A glycine in a loop just past the end of a helix marks this site on S-methyl-5-thioribose-1-phosphate isomerase from Gammaproteobacteria. With no side chain, it leaves its backbone accessible among charged and polar neighbours. The binder is a nanobody (VHH), numbered sequentially along its chain rather than by an antibody scheme. Nothing here is measured: all structures and effects on binding are computed predictions.

Target sequence: MGELGADILADAQGLLTHCNAGALATGGYGTALGVIRSAQQRQVREIFAGETRPWLQGARLTVWELAEDNIPVTLIADSAAAMLMKSGKIDWIIVGADRIAANGDVANKIGTYSLAVLARHHGVKMMVVAPVSTIDFAMENGCQIEIEQRAASEFLPDCYAQAGSLVDAWNPVFDVTPAELISVIVTERGVVFNPFEKGVRELKK

Starting binder sequence: QVQLVESGGGLVQVGGSLRLSCVVSGSGVRLIFMGWYRQAPGKRREMVADINEDGEANYAGSVKGRFTISRDNAKKTSYLQMNNVKPEDTGVYYCRLRSKFDYWGQGTQVTVSS

The predicted pose of the binder on its target:
Amino acid sequence: MGELGADILADAQGLLTHCNAGALATGGYGTALGVIRSAQQRQVREIFAGETRPWLQGARLTVWELAEDNIPVTLIADSAAAMLMKSGKIDWIIVGADRIAANGDVANKIGTYSLAVLARHHGVKMMVVAPVSTIDFAMENGCQIEIEQRAASEFLPDCYAQAGSLVDAWNPVFDVTPAELISVIVTERGVVFNPFEKGVRELKK
Amino acid sequence: QVQLVESGGGLVQVGGSLRLSCVVSGSGVRLIFMGWYRQAPGKRREMVADINEDGEANYAGSVKGRFTISRDNAKKTSYLQMNNVKPEDTGVYYCRLRSKFDYWGQGTQVTVSS
Repeated sequence: MGELGADILADAQGLLTHCNAGALATGGYGTALGVIRSAQQRQVREIFAGETRPWLQGARLTVWELAEDNIPVTLIADSAAAMLMKSGKIDWIIVGADRIAANGDVANKIGTYSLAVLARHHGVKMMVVAPVSTIDFAMENGCQIEIEQRAASEFLPDCYAQAGSLVDAWNPVFDVTPAELISVIVTERGVVFNPFEKGVRELKK
Repeated sequence: QVQLVESGGGLVQVGGSLRLSCVVSGSGVRLIFMGWYRQAPGKRREMVADINEDGEANYAGSVKGRFTISRDNAKKTSYLQMNNVKPEDTGVYYCRLRSKFDYWGQGTQVTVSS
């Protein structure tokens, strides 16, 4: 999986990653970092990581893990991604997945869909790295993926989390990226460029 | 359908100058980044320069101050002006277009002779 992803990144100038704090324990995000490690062993290039609001998984976990592997990393605010893409400093986004539908739609940490839209606008490619077990072959498309809402208190400043407050929060923790915005899905069983249902189903074996 | 054609390569003396051109043909393609890469024998292909839609350019450290990239959007063309060339500038120069897809030219040889 890491070597397959690294082969695709051979001409990449810079990488941006976006992660969930729990993904390192579940393997999904860990496989994306595995691709980054393999790619940097072959050729050193700039690596950027989003802070990953609201829990700051990027700022807390992703940059620490890369730094422990002696991989220099630059942290960015999530809202700075478009400016980074326009600058030309990155040409690939590398993410994991929490669920993949049979048509190649990807559920991942909130912000992934936003990055995909911005990437298409700026000529930046998106790689999704996940084990085949993340693919739900019975699920036709991403519309069938239920998106968890988390408690408003995880997002709201304390001054608004009190009873009677007129301030509420909308806190989905995942989003769905349509397959058409994904450049490649990398798994342990193979690679699907420009993912589509037939190509994704061939990974089932 | 989308094709990139490089021209202007050839032999140049150390300290000399050379200008490369890349013309993009085909319709329905947005020219987001136009760029130049090079590959010396036995080495990995490396970025030389790129330029975005607004004309903001980036350069590899090894060529900064000596090479200039520009683009003419009306002609769908990018240019690489190579000044004060060095032996390490020898290689095959590839035009790259970053759009919805990545497009590459066939390459043009640049040889710097002493």

The glycine is the target's Gly88. Each step alters the parent sequence, meaning the best design up to that point, and is compared with it.

## Step 1: positions 33, 58 and 102

There is reason to expect that F33W, N58D and D102I together make binding much weaker. In the parent sequence, Phe33 of CDR1 rests on the target's Gly88, Asn58 of CDR2 hydrogen-bonds to the backbone of its Ser87, and Asp102 of CDR3 forms a salt bridge with its Lys125. The variant cannot be placed reliably. A larger ring, a new charge or the removal of an acid could each be responsible.

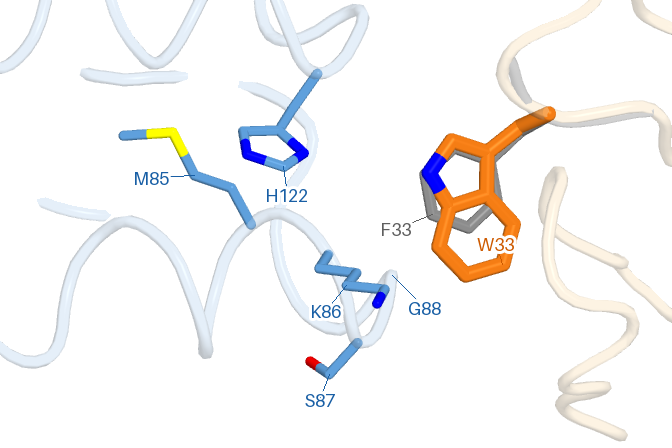
F33W near the target's Lys86, Ser87 and Gly88, with the old side chain gray, the new one orange and target residues blue. The close-ups each come from a single predicted structure, whose polar contacts are dashed; the text follows the consensus of the predictions, so the two can differ.

## Step 2: positions 99, 100 and 101

Were the binder to take on S99N, K100D and F101A in CDR3, the predicted result would be a loss of binding. Asp100 replaces a like-charge encounter with a salt bridge to the target's Arg120. However, Asn99 only grazes the target's Gly123, whereas Ser99 makes a backbone hydrogen bond to Lys125, and Ala101 gives up the ring's contact with the target's Asn194. The binder's Arg98 also trades its bond to the Ile90 backbone for a salt bridge with Asp91. The losses apparently outweigh the new charge pairs.

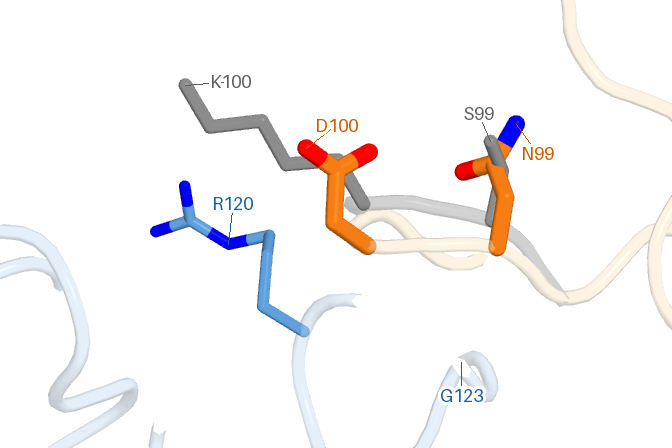
K100D and S99N with the target's Arg120 and Gly123.

## Step 3: position 50

For D50E, the computed consequence is a large loss in complex formation. Asp50 of CDR2 has no lasting target contact, yet with glutamate there the model finds no dependable binding arrangement. The contacts do not explain this, though a longer side chain may push the negative charge somewhere unfavourable.

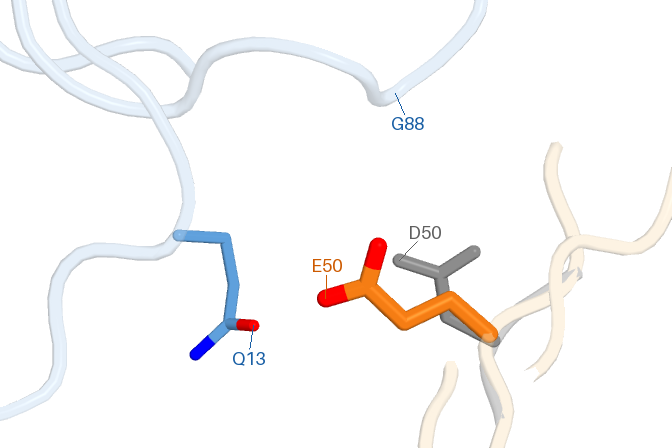
D50E near the target's Gln13 and Gly88.

## Step 4: positions 30, 98 and 100

The variant with R30T, R98Q and K100D is predicted to engage the target far less strongly than the parent sequence does. Arg30 of CDR1 lies against the target's His121 and hydrogen-bonds to it, backbone included. Arg98 of CDR3 bonds to the target backbone at Ile90 and Gly123, while Lys100 sits by the target's Arg120. With all of these replaced, the complex becomes uncertain, and no one substitution can be blamed.

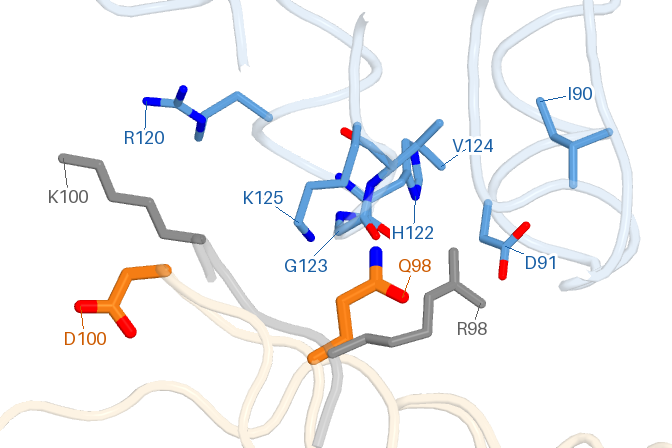
R98Q and K100D near the target's Ile90, Asp91, Arg120 and Gly123.

## Step 5: position 98

Judged against the parent sequence, R98M confers greatly diminished predicted binding, with no well-defined complex. Methionine keeps much of arginine's length, but it cannot donate hydrogen bonds to the target's Ile90 and Gly123 or offer a positive charge beside Asp91. The guanidinium group therefore seems to be what matters.

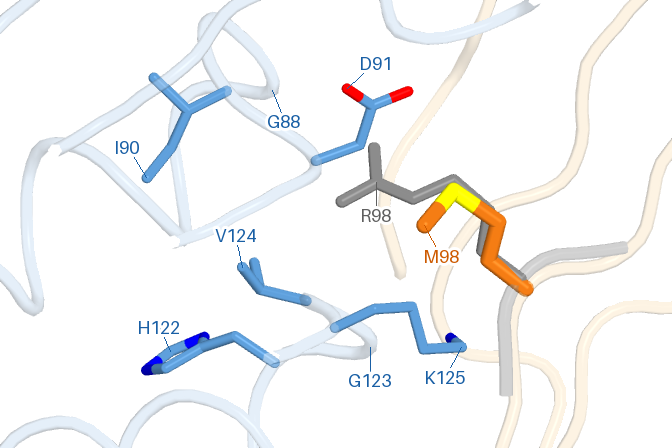
R98M near the target's Ile90, Asp91 and Gly123.

## Step 6: position 52

The N52D form of the binder is expected to grip the target much less tightly. Asn52 of CDR2 hydrogen-bonds to the backbone of the target's Lys86, and the variant has no trustworthy placement. Backbone carbonyls at the end of a helix suit an amide donor, whereas aspartate has the same shape but would probably be repelled.

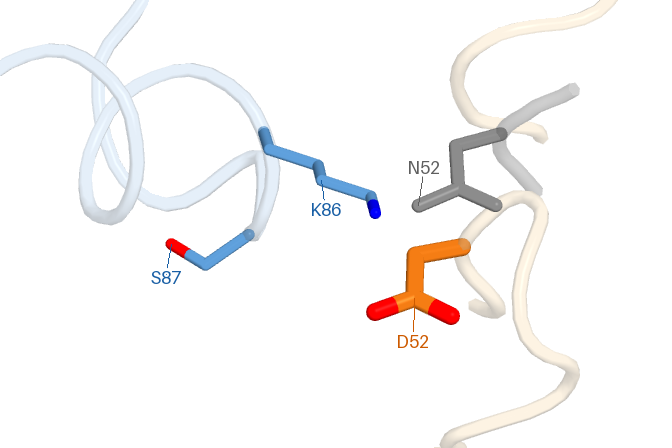
N52D with the target's Lys86 and Ser87.

## Step 7: position 54

There is reason to expect that D54E leaves binding about as strong as before. This CDR2 position keeps its salt bridge with the target's Lys86, and glutamate also leans against that residue. A flexible lysine can presumably meet an acid of either length. The parent sequence keeps Asp54.

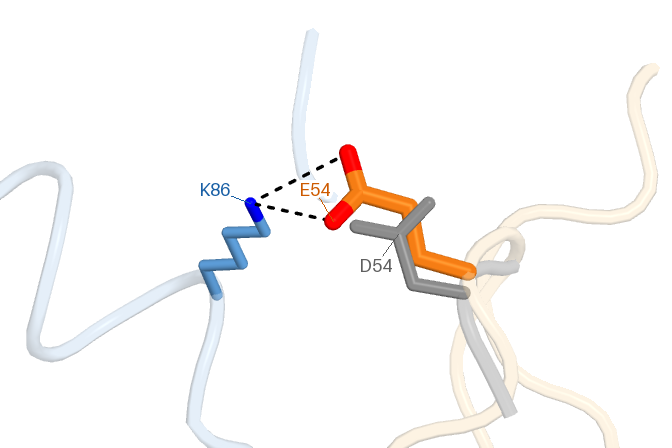
D54E with the target's Lys86.

## Step 8: positions 58, 99 and 100

Were the binder to take on N58Y, S99N and K100W, the model would predict a loss of binding. Tyr58 lies against the target's Ser87 and Lys89, and Trp100 spreads over its Arg120, Leu181 and Ile182. The backbone hydrogen bonds to Ser87 and Lys125 disappear, and Asn99 again only brushes Gly123. Added aromatic surface does not seem to repay the lost polar contacts.

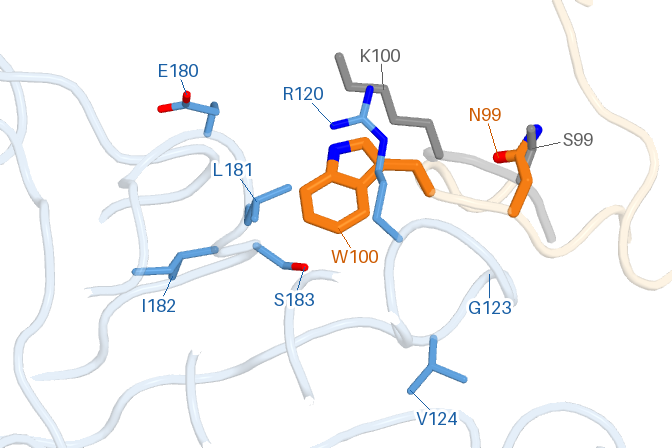
K100W and S99N with the target's Arg120, Gly123, Leu181 and Ile182.

## Step 9: position 50

For D50N, the computed consequence is a gain in complex formation. Where Asp50 has no stable partner, Asn50 hydrogen-bonds to the target's Gln13 and to the backbone of Gly88. Nearby, the binder's Phe33 gains contact with Lys86, and its Asn58 shifts its bond from the Ser87 backbone to that of Gly88. A neutral donor likely suits this exposed backbone better than either acid does. D50N is carried forward into the parent sequence.

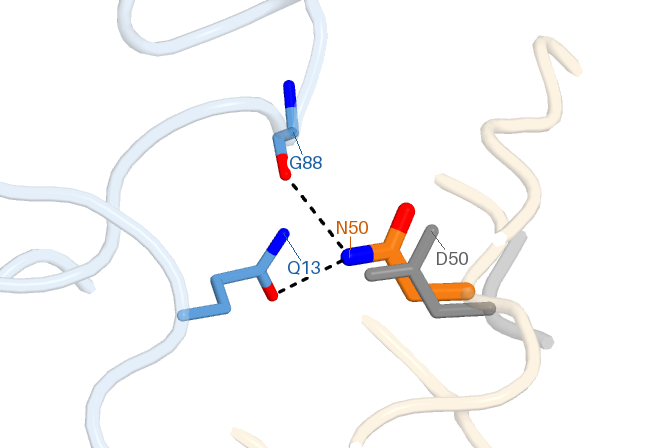
D50N with the target's Gln13 and Gly88.

## Step 10: position 96

The R96L variant is predicted to engage the target far less strongly than the parent sequence does. Arg96 of CDR3 forms a salt bridge with the target's Asp91, although it also sits near the like charge of Lys125. Leucine removes both attraction and repulsion, and no reliable complex emerges. In this sequence context, the salt bridge may be hard to spare.

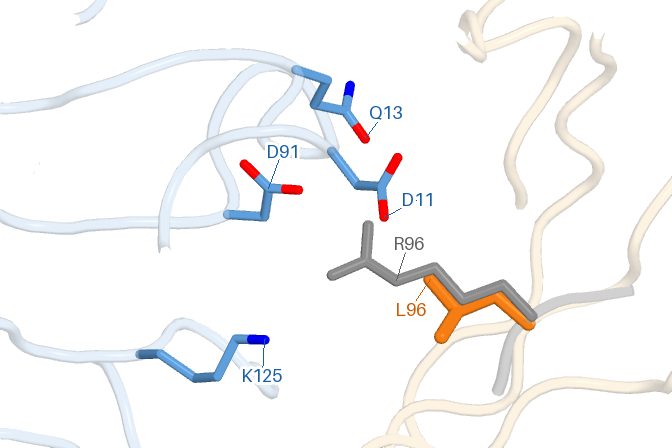
R96L near the target's Asp91 and Lys125.

## Step 11: positions 33, 96 and 100

Judged against the parent sequence, the combination of F33I, R96L and K100D confers improved predicted binding. Ile33 touches only the target's Gly88, where Phe33 also covers Lys86 and Ser87. Neither Leu96 nor Asp100 holds a target contact, but the like-charge encounters with the target's Lys125 and Arg120 are gone.

The binder's Arg98 takes over the salt bridge to Asp91, which may explain why Leu96 is now tolerated. Its Asn58 moves from Gly88 to bond with the Ser87 backbone and Lys89, while Asn50 loses Gln13 and Ile32 loses Gly123. The gain belongs to the combination, and all three substitutions join the parent sequence.

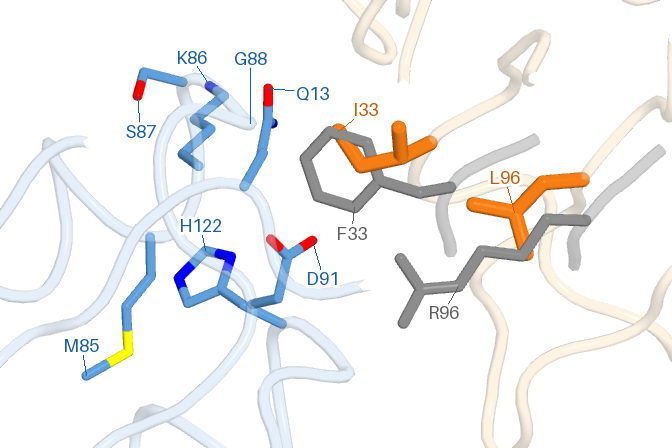
F33I and R96L near the target's Lys86, Ser87, Gly88 and Asp91.

## Step 12: position 32

The I32V form of the binder is expected to grip the target less tightly. Either side chain at this CDR1 position rests against the target's His122, so the contacts alone do not account for the difference. Valine, being one carbon smaller, may fit less snugly.

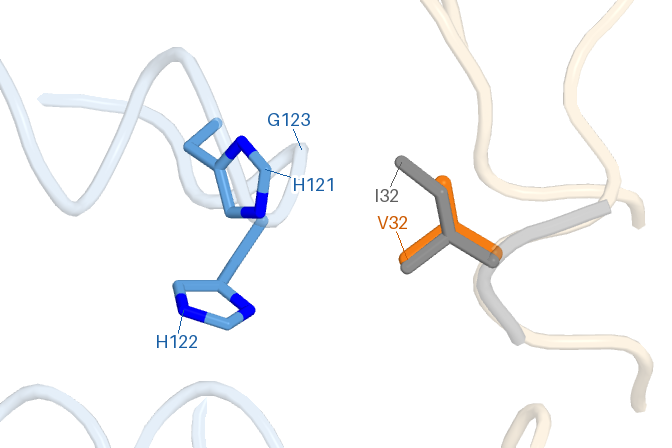
I32V with the target's His121, His122 and Gly123.

## Step 13: positions 32, 52 and 98

There is reason to expect that I32T, N52S and R98S together make binding much weaker. In the parent sequence, these binder positions supply a nonpolar contact with His122, a hydrogen bond to the Lys86 backbone, and the links to Ile90 and Asp91. Small hydroxyl side chains probably cannot replace them, and the model fails to settle on a complex. Their separate shares are unknown.

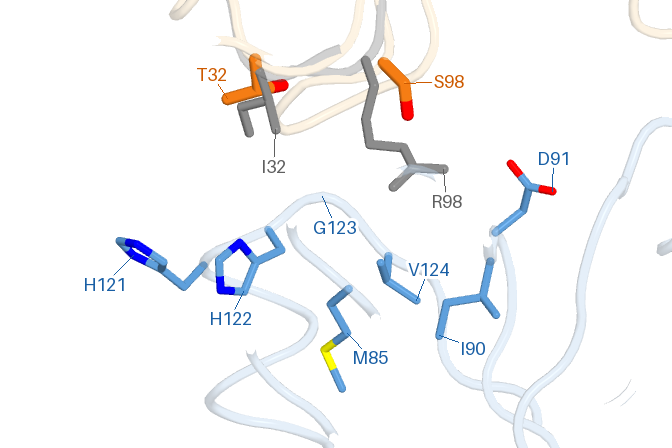
R98S and I32T near the target's Ile90, Asp91 and His122.

## Step 14: position 33

Were the binder to take on I33F, the predicted result would be a large loss of binding. The restored ring still meets the target's Gly88, but the binder's Asn50 loses its hydrogen bond to that residue's backbone, perhaps through crowding. This isolates the value of Ile33 alongside Leu96 and Asp100. Phenylalanine is workable in the earlier sequences that retain Arg96, so the preference may depend on context.

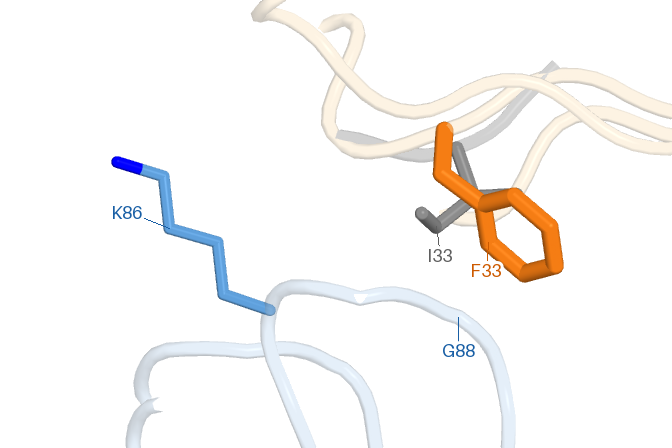
I33F with the target's Lys86 and Gly88.

## Step 15: position 30

For R30F, the computed consequence is a large loss in complex formation. The binder's Arg30 hydrogen-bonds to the backbone of the target's His121, while Phe30 finds no lasting contact. This CDR1 position appears to need a donor with reach, which a phenyl ring cannot provide.

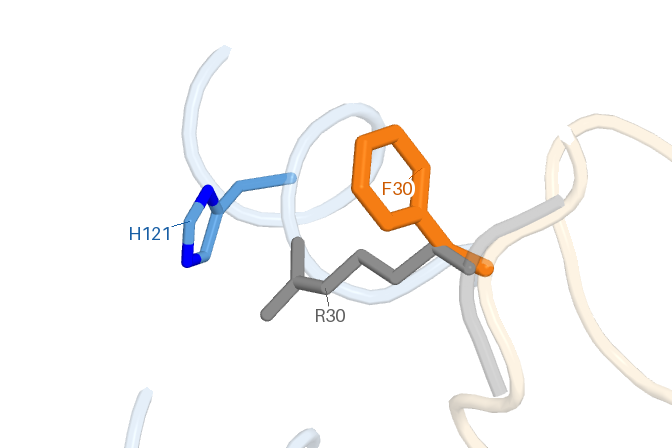
R30F near the target's His121.

## Step 16: position 58

The N58T variant is predicted to engage the target far less strongly than the parent sequence does. The binder's Asn58 hydrogen-bonds to the target's Ser87 backbone and Lys89, whereas Thr58 merely skims Gln13. An amide can donate and accept at once, and shorter, branched threonine probably cannot span the same partners.

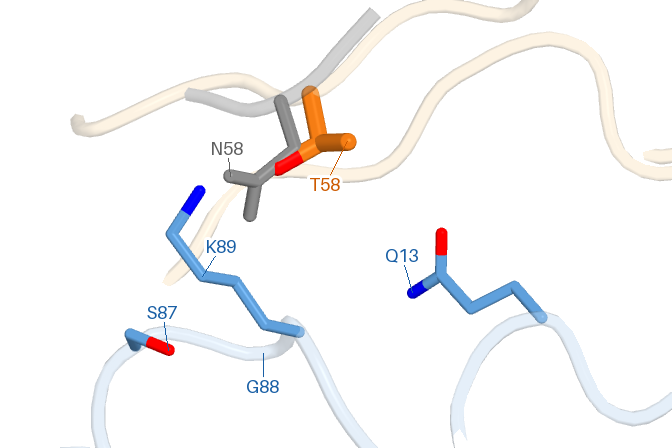
N58T with the target's Gln13, Ser87, Gly88 and Lys89.

## Step 17: position 50

Judged against the parent sequence, N50D confers greatly diminished predicted binding, and the binder's placement becomes unreliable. The reversal removes the amide that bonds to the target's Gly88 backbone. It agrees with steps 3 and 9 in suggesting that a negative charge is unwelcome here.

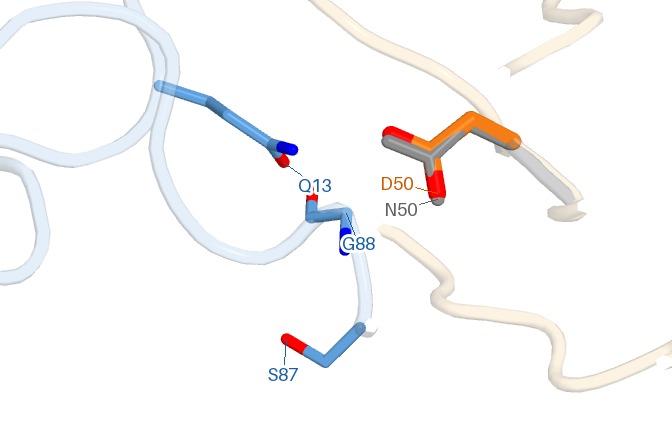
N50D near the target's Gln13, Ser87 and Gly88.

## Step 18: position 98

The R98T form of the binder is expected to grip the target much less tightly, with no clear binding arrangement. In the parent sequence, Arg98 bonds to the target's Ile90 backbone, pairs with Asp91 and lies against Gly123. Threonine lacks both the length and the charge. Like methionine, it points to a need for arginine's charged, hydrogen-bonding tip.

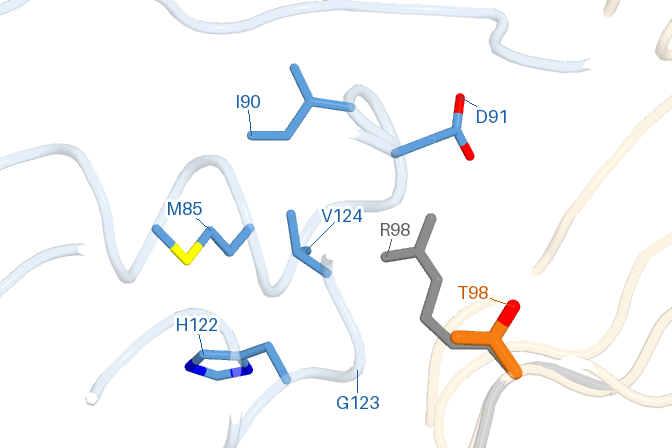
R98T near the target's Ile90, Asp91 and Gly123.

## What the target favours

The best design is the one from step 11, carrying F33I, D50N, R96L and K100D. Its predicted binding is far better than that of the starting sequence, although the modelled interface is only moderately confident.

Final binder sequence: QVQLVESGGGLVQVGGSLRLSCVVSGSGVRLIIMGWYRQAPGKRREMVANINEDGEANYAGSVKGRFTISRDNAKKTSYLQMNNVKPEDTGVYYCLLRSDFDYWGQGTQVTVSS

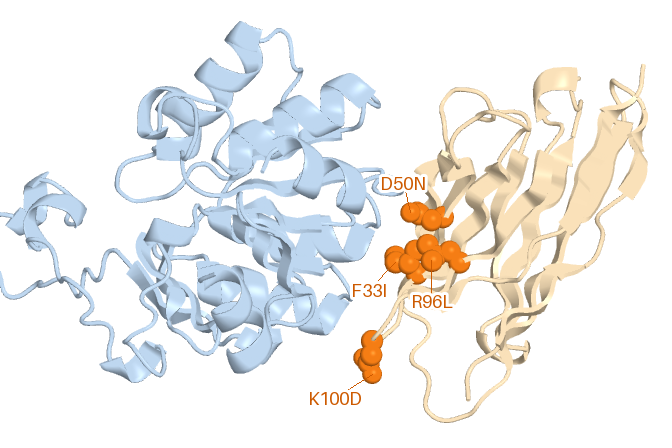
The final complex, with the target pale blue, the binder pale orange and side chains that differ from the start as orange spheres.

The predictions favour a binder that hydrogen-bonds to the target's exposed backbone. Neutral amides at binder positions 50, 52 and 58 meet the target's Gly88, Lys86 and Ser87 respectively. Arg30 reaches the backbone of His121, and Arg98 links the Ile90 backbone with Asp91. Isoleucine is favoured at binder position 32, against His122, and at position 33, over Gly88, at least when Leu96 and Asp100 accompany it.

Either acid serves at binder position 54, opposite Lys86. The binder's Asp102 pairs with Lys125, and its framework residues Tyr37, Arg45 and Met47 meet Asp11 and Gln13, but none of these is tested alone.

The predictions disfavour acids at binder positions 50 and 52, replacing Arg30 or Arg98, shortening Ile32 or Asn58, and an aromatic ring at position 33 in the final context. They favour removing Arg96 only as part of a combination in which Arg98 takes over the pairing with the target's Asp91.